# Side-chain choices for a minibinder against a DUF4138 protein

The target is a DUF4138 domain-containing protein from Chitinophagaceae: MRSFFGLCLLMLSIAVQAQDEVLPDLRNKRESFAKYPKGEIRDDLATFTIGGIDERIGKKPLEKLPATDYNLRSITFEAPNVKVIITSGTFEASKHKLFYYYEKKYLVKIDGKPYYGDYGTVPTTTISSVVVIVNNKDTVAIPPTAYADLFHPDFTYVDGSGTVRTHNAVYLSADKHRMYIYMVNSEAMGKYEVTWILQDNKYVGRVVDSGIMK

The starting binder has 92 residues: SKELEKISKELEELIEIAKEIAKIAHKTIEKIQKVINKLEKELSKLSPSSKKAIIIEKIIDTLKQIKFILIKGLELLLETFQWLKRQVDRNI

Here is the predicted structure of the unmutated complex.
Amino acid sequence: MRSFFGLCLLMLSIAVQAQDEVLPDLRNKRESFAKYPKGEIRDDLATFTIGGIDERIGKKPLEKLPATDYNLRSITFEAPNVKVIITSGTFEASKHKLFYYYEKKYLVKIDGKPYYGDYGTVPTTTISSVVVIVNNKDTVAIPPTAYADLFHPDFTYVDGSGTVRTHNAVYLSADKHRMYIYMVNSEAMGKYEVTWILQDNKYVGRVVDSGIMK
Amino acid sequence: SKELEKISKELEELIEIAKEIAKIAHKTIEKIQKVINKLEKELSKLSPSSKKAIIIEKIIDTLKQIKFILIKGLELLLETFQWLKRQVDRNI
């Protein structure tokens, strides 16, 4: 009995002491920056993502669209011929299959999949849409499956000087053929960063990294 | 084979130990949550930009990260041992 308690406490201490190292995250690892193929998109991602920070040196920053409007439910980025809108909404838990660990205490999967944000609890808010409006008429929507596992969007924060900052950004590649819609969630219970990638106004994929922000 | 049957039994014992670890982790998580709740109450009384509020927010964030590690560690530990036992049992 005493040796088992000592081992358990030691294992918990080792886990806490390893907080600076990325814990193995078996959730959707093929979508992480480390698994993205080398090429122009990976080079672009390295300039602004946390997951790409080791490959950032020597790369030129991308053009960043200004945020033009925000509130608790949405954030908007604009350039002359493009508008990007990210919208949050209420998570309707009753419409989903919830999987718990330890006697219904800790939620760990939603609809059979691991999830990001509010980890361990039932989320209250989710991403309801991510859309790009081109030339004020053509709408390109990110498919809902590309954000169905991402919760607790939090579009703004107040920095140490009292200035409102954003957790989102939109970047354009140098040739303007690629757009990157970026979001970071700093909620300690399942932190993540996501980048939705568009090429020539079509969604082509995403990168999601988690568990690495201090 | 007798060797795989011995390994399967050892894995079963590890699963039971992991369940005991889960009980201790749950009590630890409950205590951490009570501290977080008290700190969030104190935070609500303070100016958001005050030095005390900034420190309390950092403490709350750290405690939430410890909770995340505990929950995720339990998930990984139990799933890994159970998966290993299934692989061994298939080869007996």

The site is rich in tyrosines. Binder helix 1 lies against target Tyr102, Lys105 and Tyr106, while helix 2 runs past target Tyr101, Val108, Tyr119 and Met189 and forms salt bridges with Lys109 and Lys191. All structures and binding changes here are computed predictions, not laboratory observations.

Each candidate is made from the best design so far, called the parent sequence, and compared with it.

## 1. K23A and K67R

Binder Lys23 grazes target Tyr102, and binder Lys67 rests on target Met189. Is the K23A/K67R candidate a predicted improvement over the parent sequence?

Result: No, it is a step backward.

No reliable binding arrangement emerges. Alanine's shorter reach or arginine's broader tip could be responsible, but their effects cannot be separated.

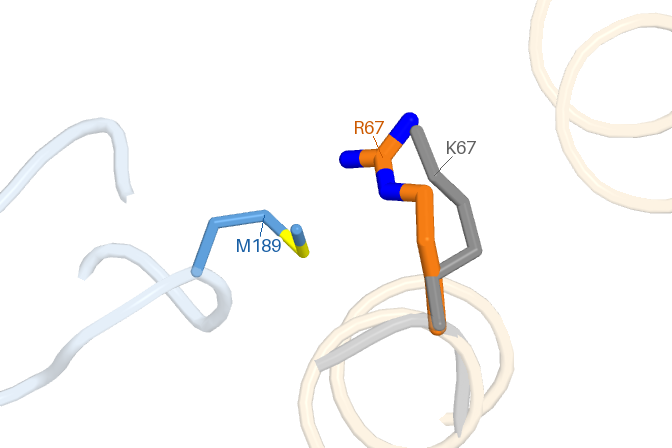
K67R beside target Met189, overlaid on the parent's pose, with the old side chain gray, the new one orange and the target blue. In every panel, a dashed line is a polar contact in that particular model; a bond that most other predictions lack is treated as absent in the text.

## 2. H26R and I29H

Binder His26 lies against target Tyr102 and Lys105 and hydrogen-bonds to Tyr106, which binder Ile29 also touches. What affinity change is expected from H26R with I29H?

Result: A large decrease.

The binder's placement becomes uncertain. A long cation and a polar ring may be poor substitutes for the pairing of hydrogen bond and hydrophobic contact around target Tyr106.

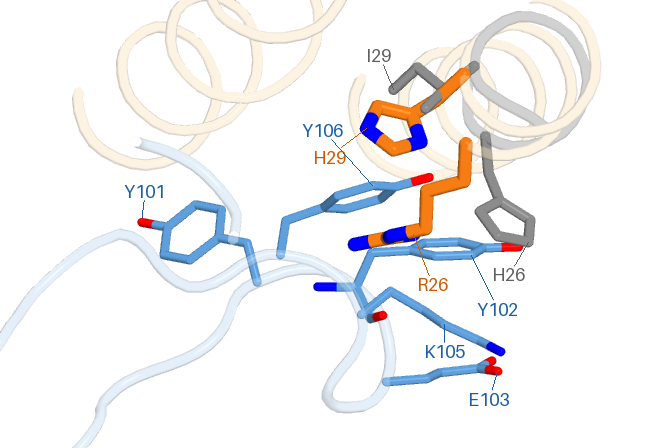
H26R and I29H overlaid on the parent's pose near target Tyr102, Lys105 and Tyr106.

## 3. I69M and I71F

On binder helix 2, Ile69 has no steady target partner, while Ile71 meets target Tyr106 and Tyr119. Would adopting I69M and I71F improve predicted binding?

Result: No, it would be a severe setback.

The complex cannot be modelled with confidence. Phenylalanine may crowd the tyrosines, although methionine could also contribute.

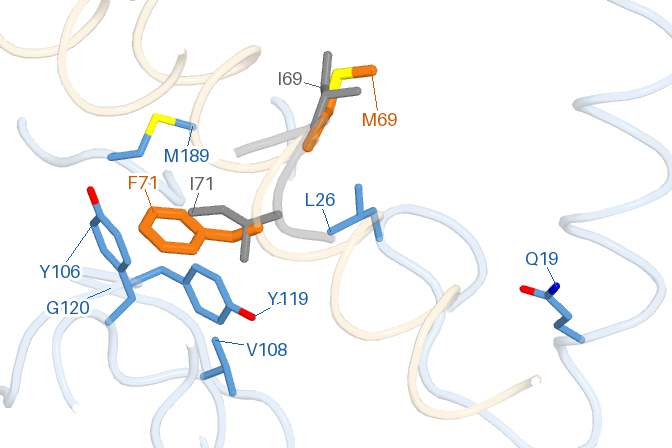
I71F and I69M with target Leu26, Tyr106 and Tyr119.

## 4. H26Q

H26Q changes only the binder histidine that touches target Tyr102, Lys105 and Tyr106. Should we expect binding to stay intact or change?

Result: Expect a change, much for the worse.

No dependable pose is found. Glutamine can also hydrogen-bond, so the shape of histidine's ring probably matters along with its polarity.

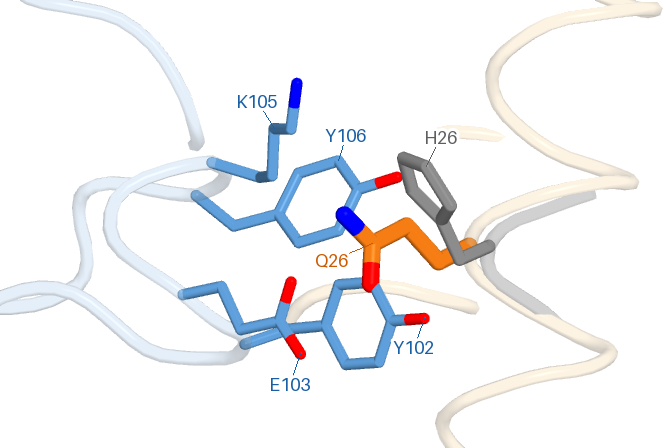
H26Q overlaid on the parent's pose beside target Tyr102, Lys105 and Tyr106.

## 5. F68Y

Binder Phe68, on helix 2, sits against target Tyr119, Met189 and Gly190. Can F68Y be regarded as beneficial for modelled engagement?

Result: Yes, it is beneficial, and F68Y enters the parent sequence.

Tyrosine keeps the same partners. Binder Lys64 gains a salt bridge to target Glu187 and binder Glu79 reaches target Pro24, while binder Leu76 leaves target Leu26. The added hydroxyl shows no hydrogen bond to the target, so the gain may reflect a shift in seating.

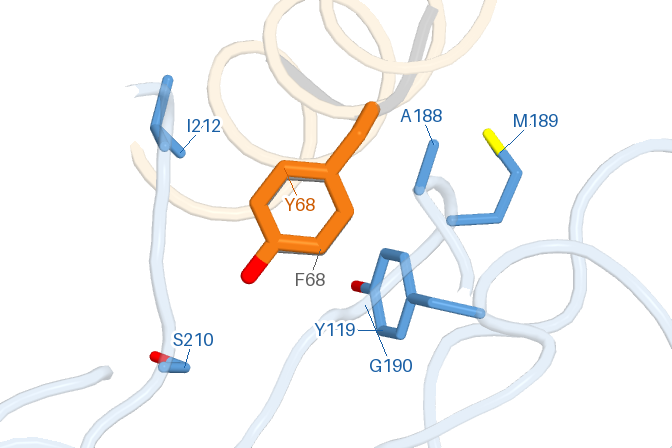
F68Y near target Tyr119, Met189 and Gly190, with the old binder overlaid on the new pose.

## 6. Y68N and W83F

Binder Tyr68 covers target Tyr119, Met189 and Gly190; farther along helix 2, Trp83 contacts target Ala18, Glu21, Leu23 and Pro24. Is Y68N with W83F predicted to improve on the parent sequence?

Result: No, it is a long step backward.

The pose is unresolved. Both replacements shrink a large aromatic side chain, so lost packing at either site could explain the decline.

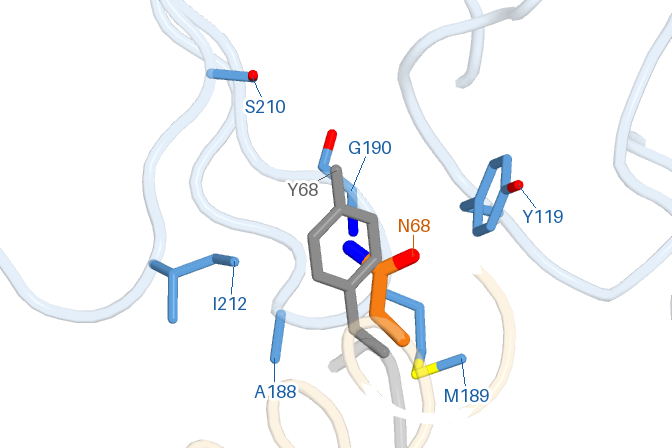
Y68N overlaid on the parent's pose beside target Tyr119, Met189 and Gly190.

## 7. H26W and K72W

Binder His26 hydrogen-bonds to target Tyr106, while binder Lys72 pairs with target Asp25 and leans on Tyr119. What is the expected affinity change for H26W with K72W?

Result: A decrease.

There is no trustworthy pose to inspect. Tryptophan cannot keep lysine's salt bridge, and its bulk may be awkward at either position.

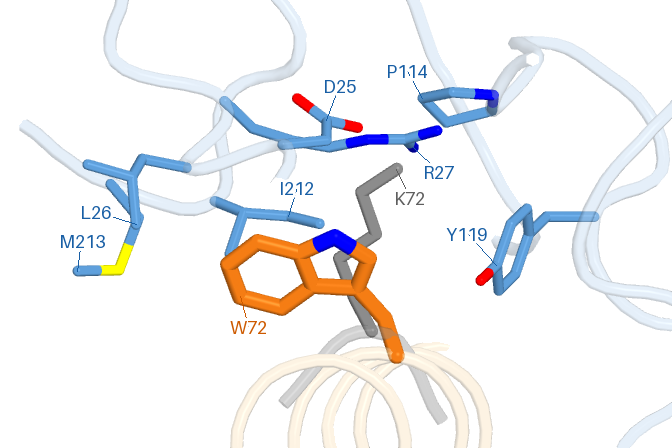
K72W with target Asp25, Leu26 and Tyr119.

## 8. Y68L

Y68L puts a branched aliphatic side chain where the binder's ring meets target Tyr119, Met189 and Gly190. Would switching to this candidate improve predicted binding?

Result: No, it would be a major setback.

The binder finds no convincing placement. Hydrophobicity alone seems insufficient here, perhaps because a flat ring fits better against the backbone at target Gly190.

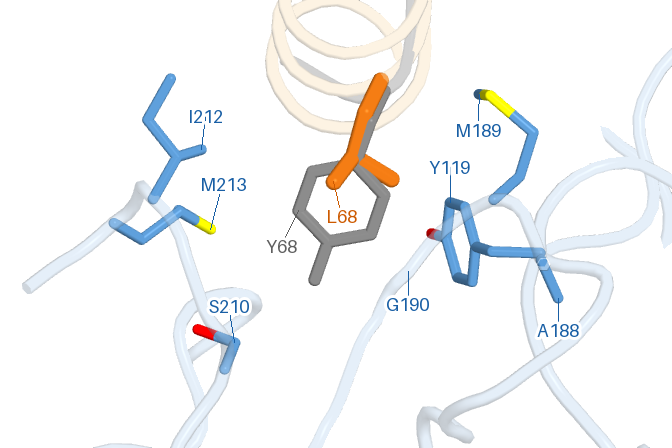
Y68L with target Tyr119, Met189 and Gly190.

## 9. I29W and I71L

Binder Ile29 and Ile71 both contact target Tyr106, and Ile71 also reaches target Tyr119. Should we expect I29W with I71L to preserve binding or alter it?

Result: Alter it, for the worse, according to the prediction.

The docking geometry is uncertain. Tryptophan adds bulk and leucine moves a branch point, and either might spoil the fit around target Tyr106.

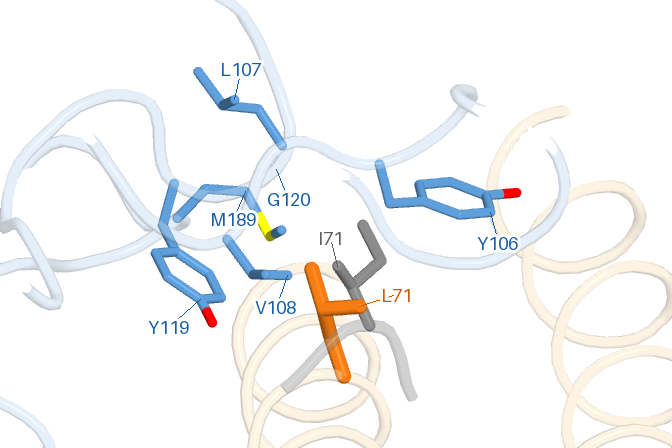
I71L with target Tyr106, Val108 and Tyr119.

## 10. E75F

Binder Glu75, on helix 2, touches target Tyr101 and Val108 and hydrogen-bonds to Tyr119. Does E75F count as beneficial for predicted engagement?

Result: Yes, greatly so, and it joins the parent sequence.

Phe75 nestles among target Phe99, Tyr101, Val108 and Lys109, and binder Leu76 regains target Leu26. This largely nonpolar patch probably suits a ring better than a carboxylate, which is costly to take out of water. The gain comes despite losing the hydrogen bonds from binder Glu75 to target Tyr119 and binder Glu79 to target Tyr101, plus binder Ile7's contact with target Leu7.

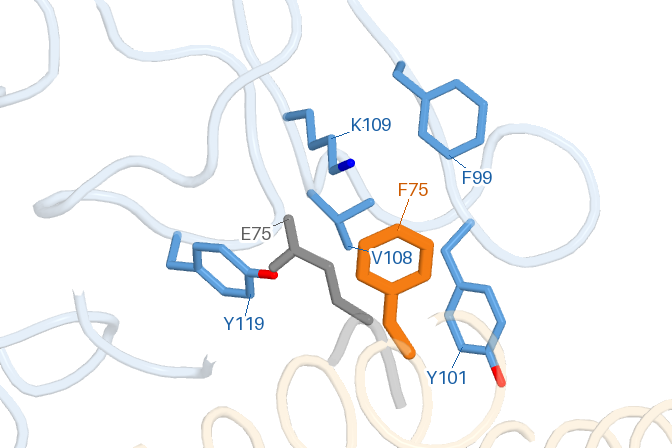
E75F among target Phe99, Tyr101, Val108, Lys109 and Tyr119.

## 11. I29A

Binder Ile29, on helix 1, rests against target Tyr106. Is the I29A candidate a computed improvement over the parent sequence?

Result: No, it is a large step backward.

Ala29 only brushes that tyrosine. Binder Ile71 also loses target Tyr119, and binder Leu76 loses target Leu26, suggesting that isoleucine's bulk helps seat the wider interface.

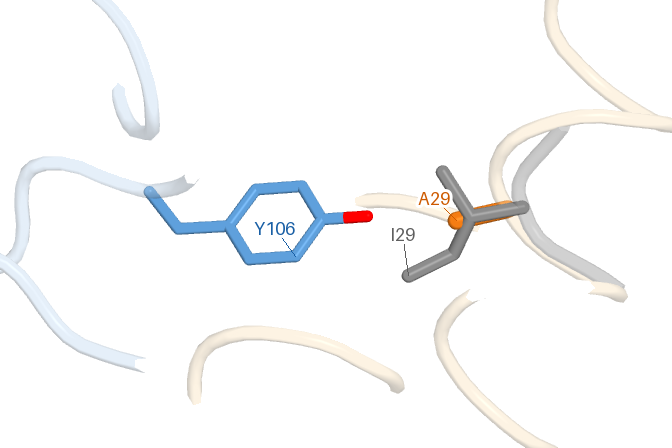
I29A beside target Tyr106, with the old binder overlaid on the new pose.

## 12. A22G and L74S

Binder Ala22 and Leu74 contact target Tyr101 from different helices. What affinity change is expected from A22G with L74S?

Result: An increase, and both replacements are carried forward.

Gly22 lightly touches target Tyr101 and Tyr102, while Ser74 lies against Tyr101 and hydrogen-bonds to it. The pair may give that tyrosine both room and a polar partner, but neither replacement can be credited alone.

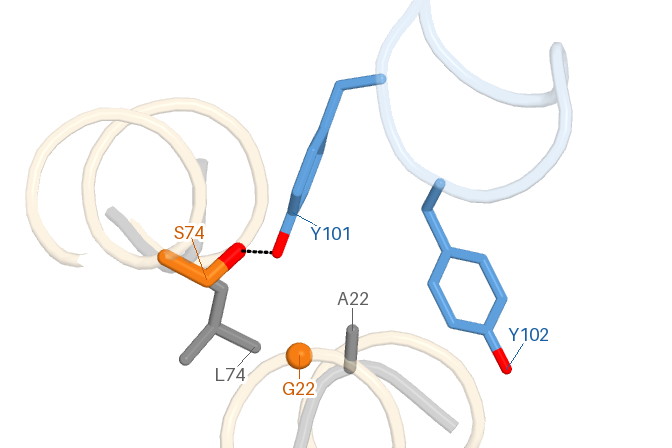
A22G and L74S with target Tyr101 and Tyr102.

## 13. H26I

Binder His26 still meets target Tyr102 and Lys105 and hydrogen-bonds to Tyr106. Would exchanging the parent sequence for the H26I candidate improve modelled binding?

Result: No, it would be a sharp setback.

Isoleucine retains the packing but cannot make the hydrogen bond. Binder Lys23 and Ser74 lose target Tyr102 and Tyr101, respectively. A new salt bridge from binder Glu30 to target Lys105 and contact between binder Lys72 and target Ile212 apparently cannot compensate.

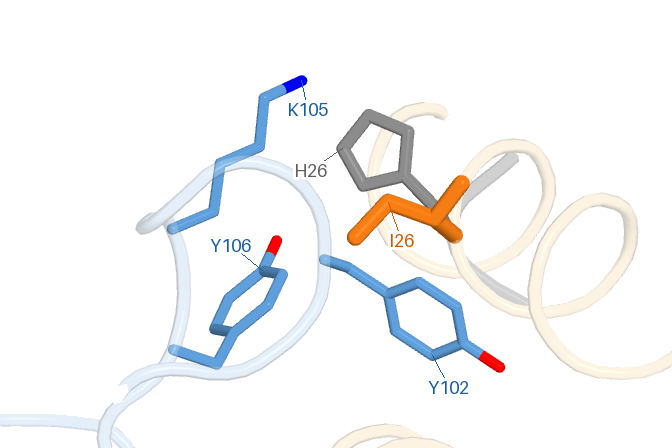
H26I with target Tyr102, Lys105 and Tyr106.

## 14. I29A with Gly22 and Ser74 present

Binder Ile29 remains against target Tyr106 in the updated parent sequence. Should we expect I29A to leave binding intact here, or change it?

Result: Expect a large change for the worse.

Ala29 keeps contact this time, while binder Glu30 pairs with target Lys105 and binder Lys67 reaches target Tyr106. However, binder His26 loses its hydrogen bond to that tyrosine, and binder Ser74 parts from target Tyr101. Shortening this side chain again seems to unsettle contacts elsewhere.

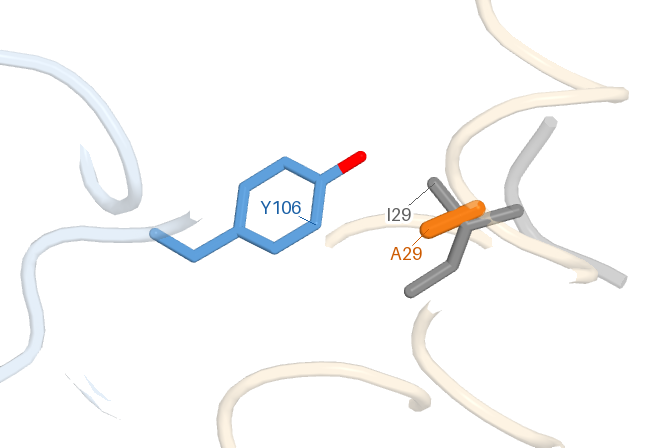
I29A beside target Tyr106.

## 15. E79V

Binder Glu79 touches target Pro24 and forms a salt bridge with target Lys109. Can E79V be considered beneficial for predicted engagement?

Result: No, it is inconsequential, and the parent sequence stays.

Valine keeps the proline contact without the salt bridge. That charge pair may contribute little, as often happens when water competes for both partners.

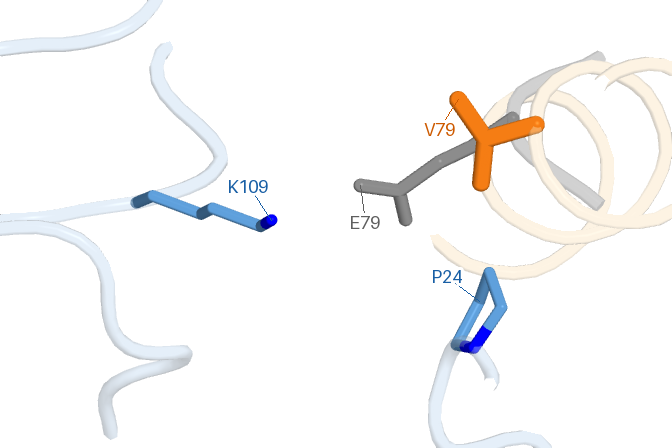
E79V with target Pro24 and Lys109.

## 16. Y68F

Y68F removes the hydroxyl from the binder ring facing target Tyr119, Met189 and Gly190. Is this candidate a predicted improvement?

Result: No, it is on par, and Tyr68 is retained.

Phenylalanine keeps those partners and adds target Ile212. Tyrosine's earlier advantage thus seems to depend on the surrounding sequence, with the ring being the consistent need.

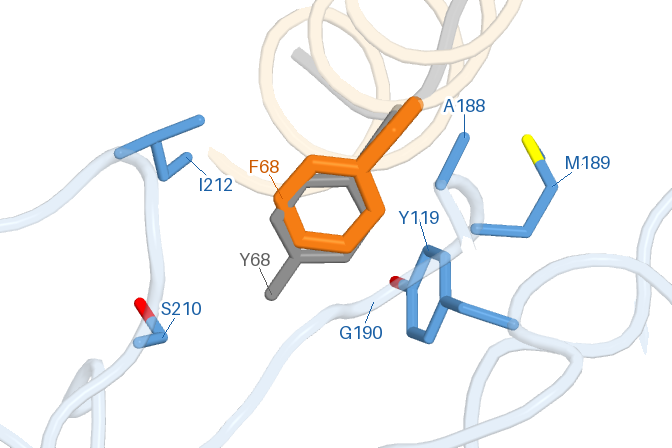
Y68F with target Tyr119, Met189, Gly190 and Ile212.

## 17. T80S

Binder Thr80, on helix 2, only skims target Pro24. What is the expected affinity change for T80S?

Result: None to speak of, so threonine stays.

Serine makes the same glancing contact, and binder His26 gains packing against target Tyr106. Threonine's methyl group probably does little at this edge.

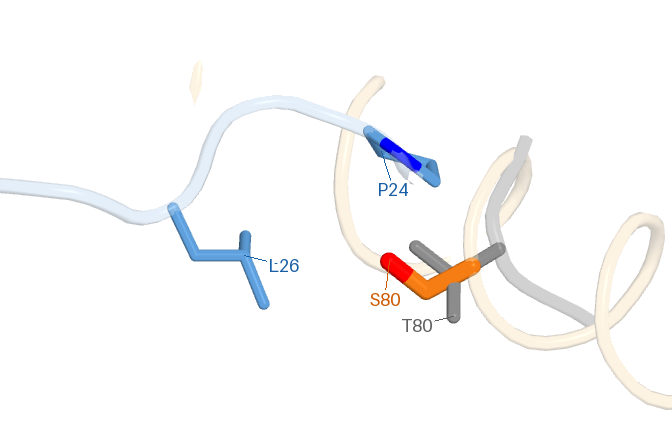
T80S near target Pro24 and Leu26.

## 18. G22W and E79A

Binder Gly22 grazes target Tyr101 and Tyr102, while binder Glu79 meets target Pro24 and Lys109. Would taking G22W with E79A improve predicted binding?

Result: No, it would be a heavy setback.

Trp22 contacts target Tyr101, Tyr102 and Tyr106 and hydrogen-bonds to Tyr101, but binder Lys23 and Ser74 lose their tyrosine partners. Ala79 lacks the salt bridge and scarcely reaches target Pro24. Since E79V is tolerated, crowding by tryptophan is a plausible cause, though alanine's reduced packing may contribute.

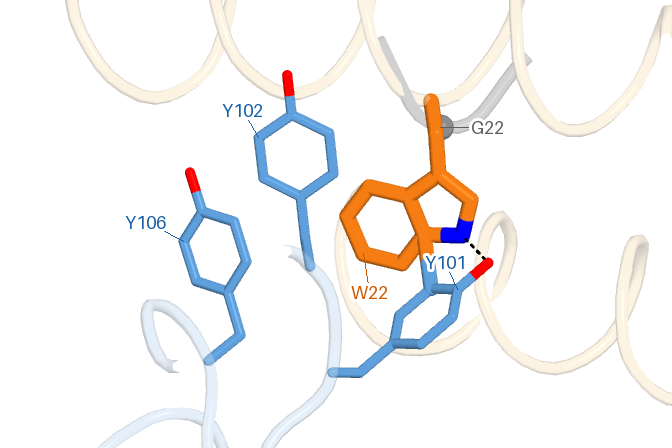
G22W with target Tyr101, Tyr102 and Tyr106.

## What this target wants

Candidate 12 is the best overall, carrying A22G, F68Y, L74S and E75F, and is predicted to bind far better than the start.

Its sequence is: SKELEKISKELEELIEIAKEIGKIAHKTIEKIQKVINKLEKELSKLSPSSKKAIIIEKIIDTLKQIKYILIKGSFLLLETFQWLKRQVDRNI

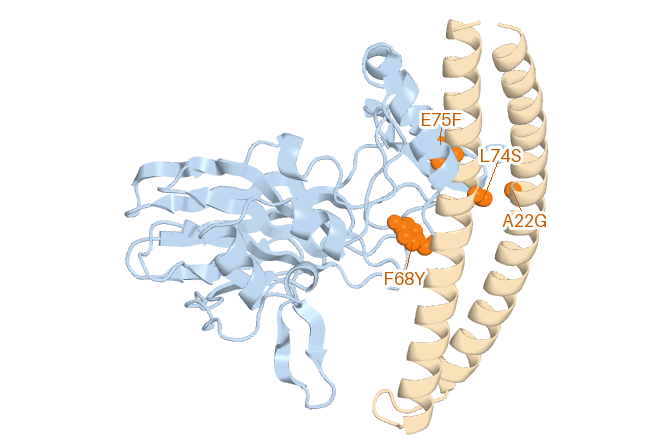
The final complex, with the target pale blue, the binder pale orange and side chains that differ from the start as orange spheres.

The predictions favor a close fit around the target's tyrosines. On binder helix 1, they favor His26, which combines a compact ring with a hydrogen bond to target Tyr106, and Ile29, which supplies branched hydrophobic bulk against the same residue.

On helix 2, they favor tyrosine or phenylalanine at position 68, against target Tyr119, Met189 and Gly190, and phenylalanine at 75, against target Phe99, Tyr101, Val108 and Lys109. Binder Gly22 and Ser74 are favored as a pair around target Tyr101. Keeping binder Ile71 looks prudent, although it is only varied alongside other positions. Binder positions 79 and 80 tolerate valine and serine, respectively.

The predictions argue against replacing the binder's His26, shortening Ile29, removing the ring at 68 and, less certainly, putting a bulky side chain at 22.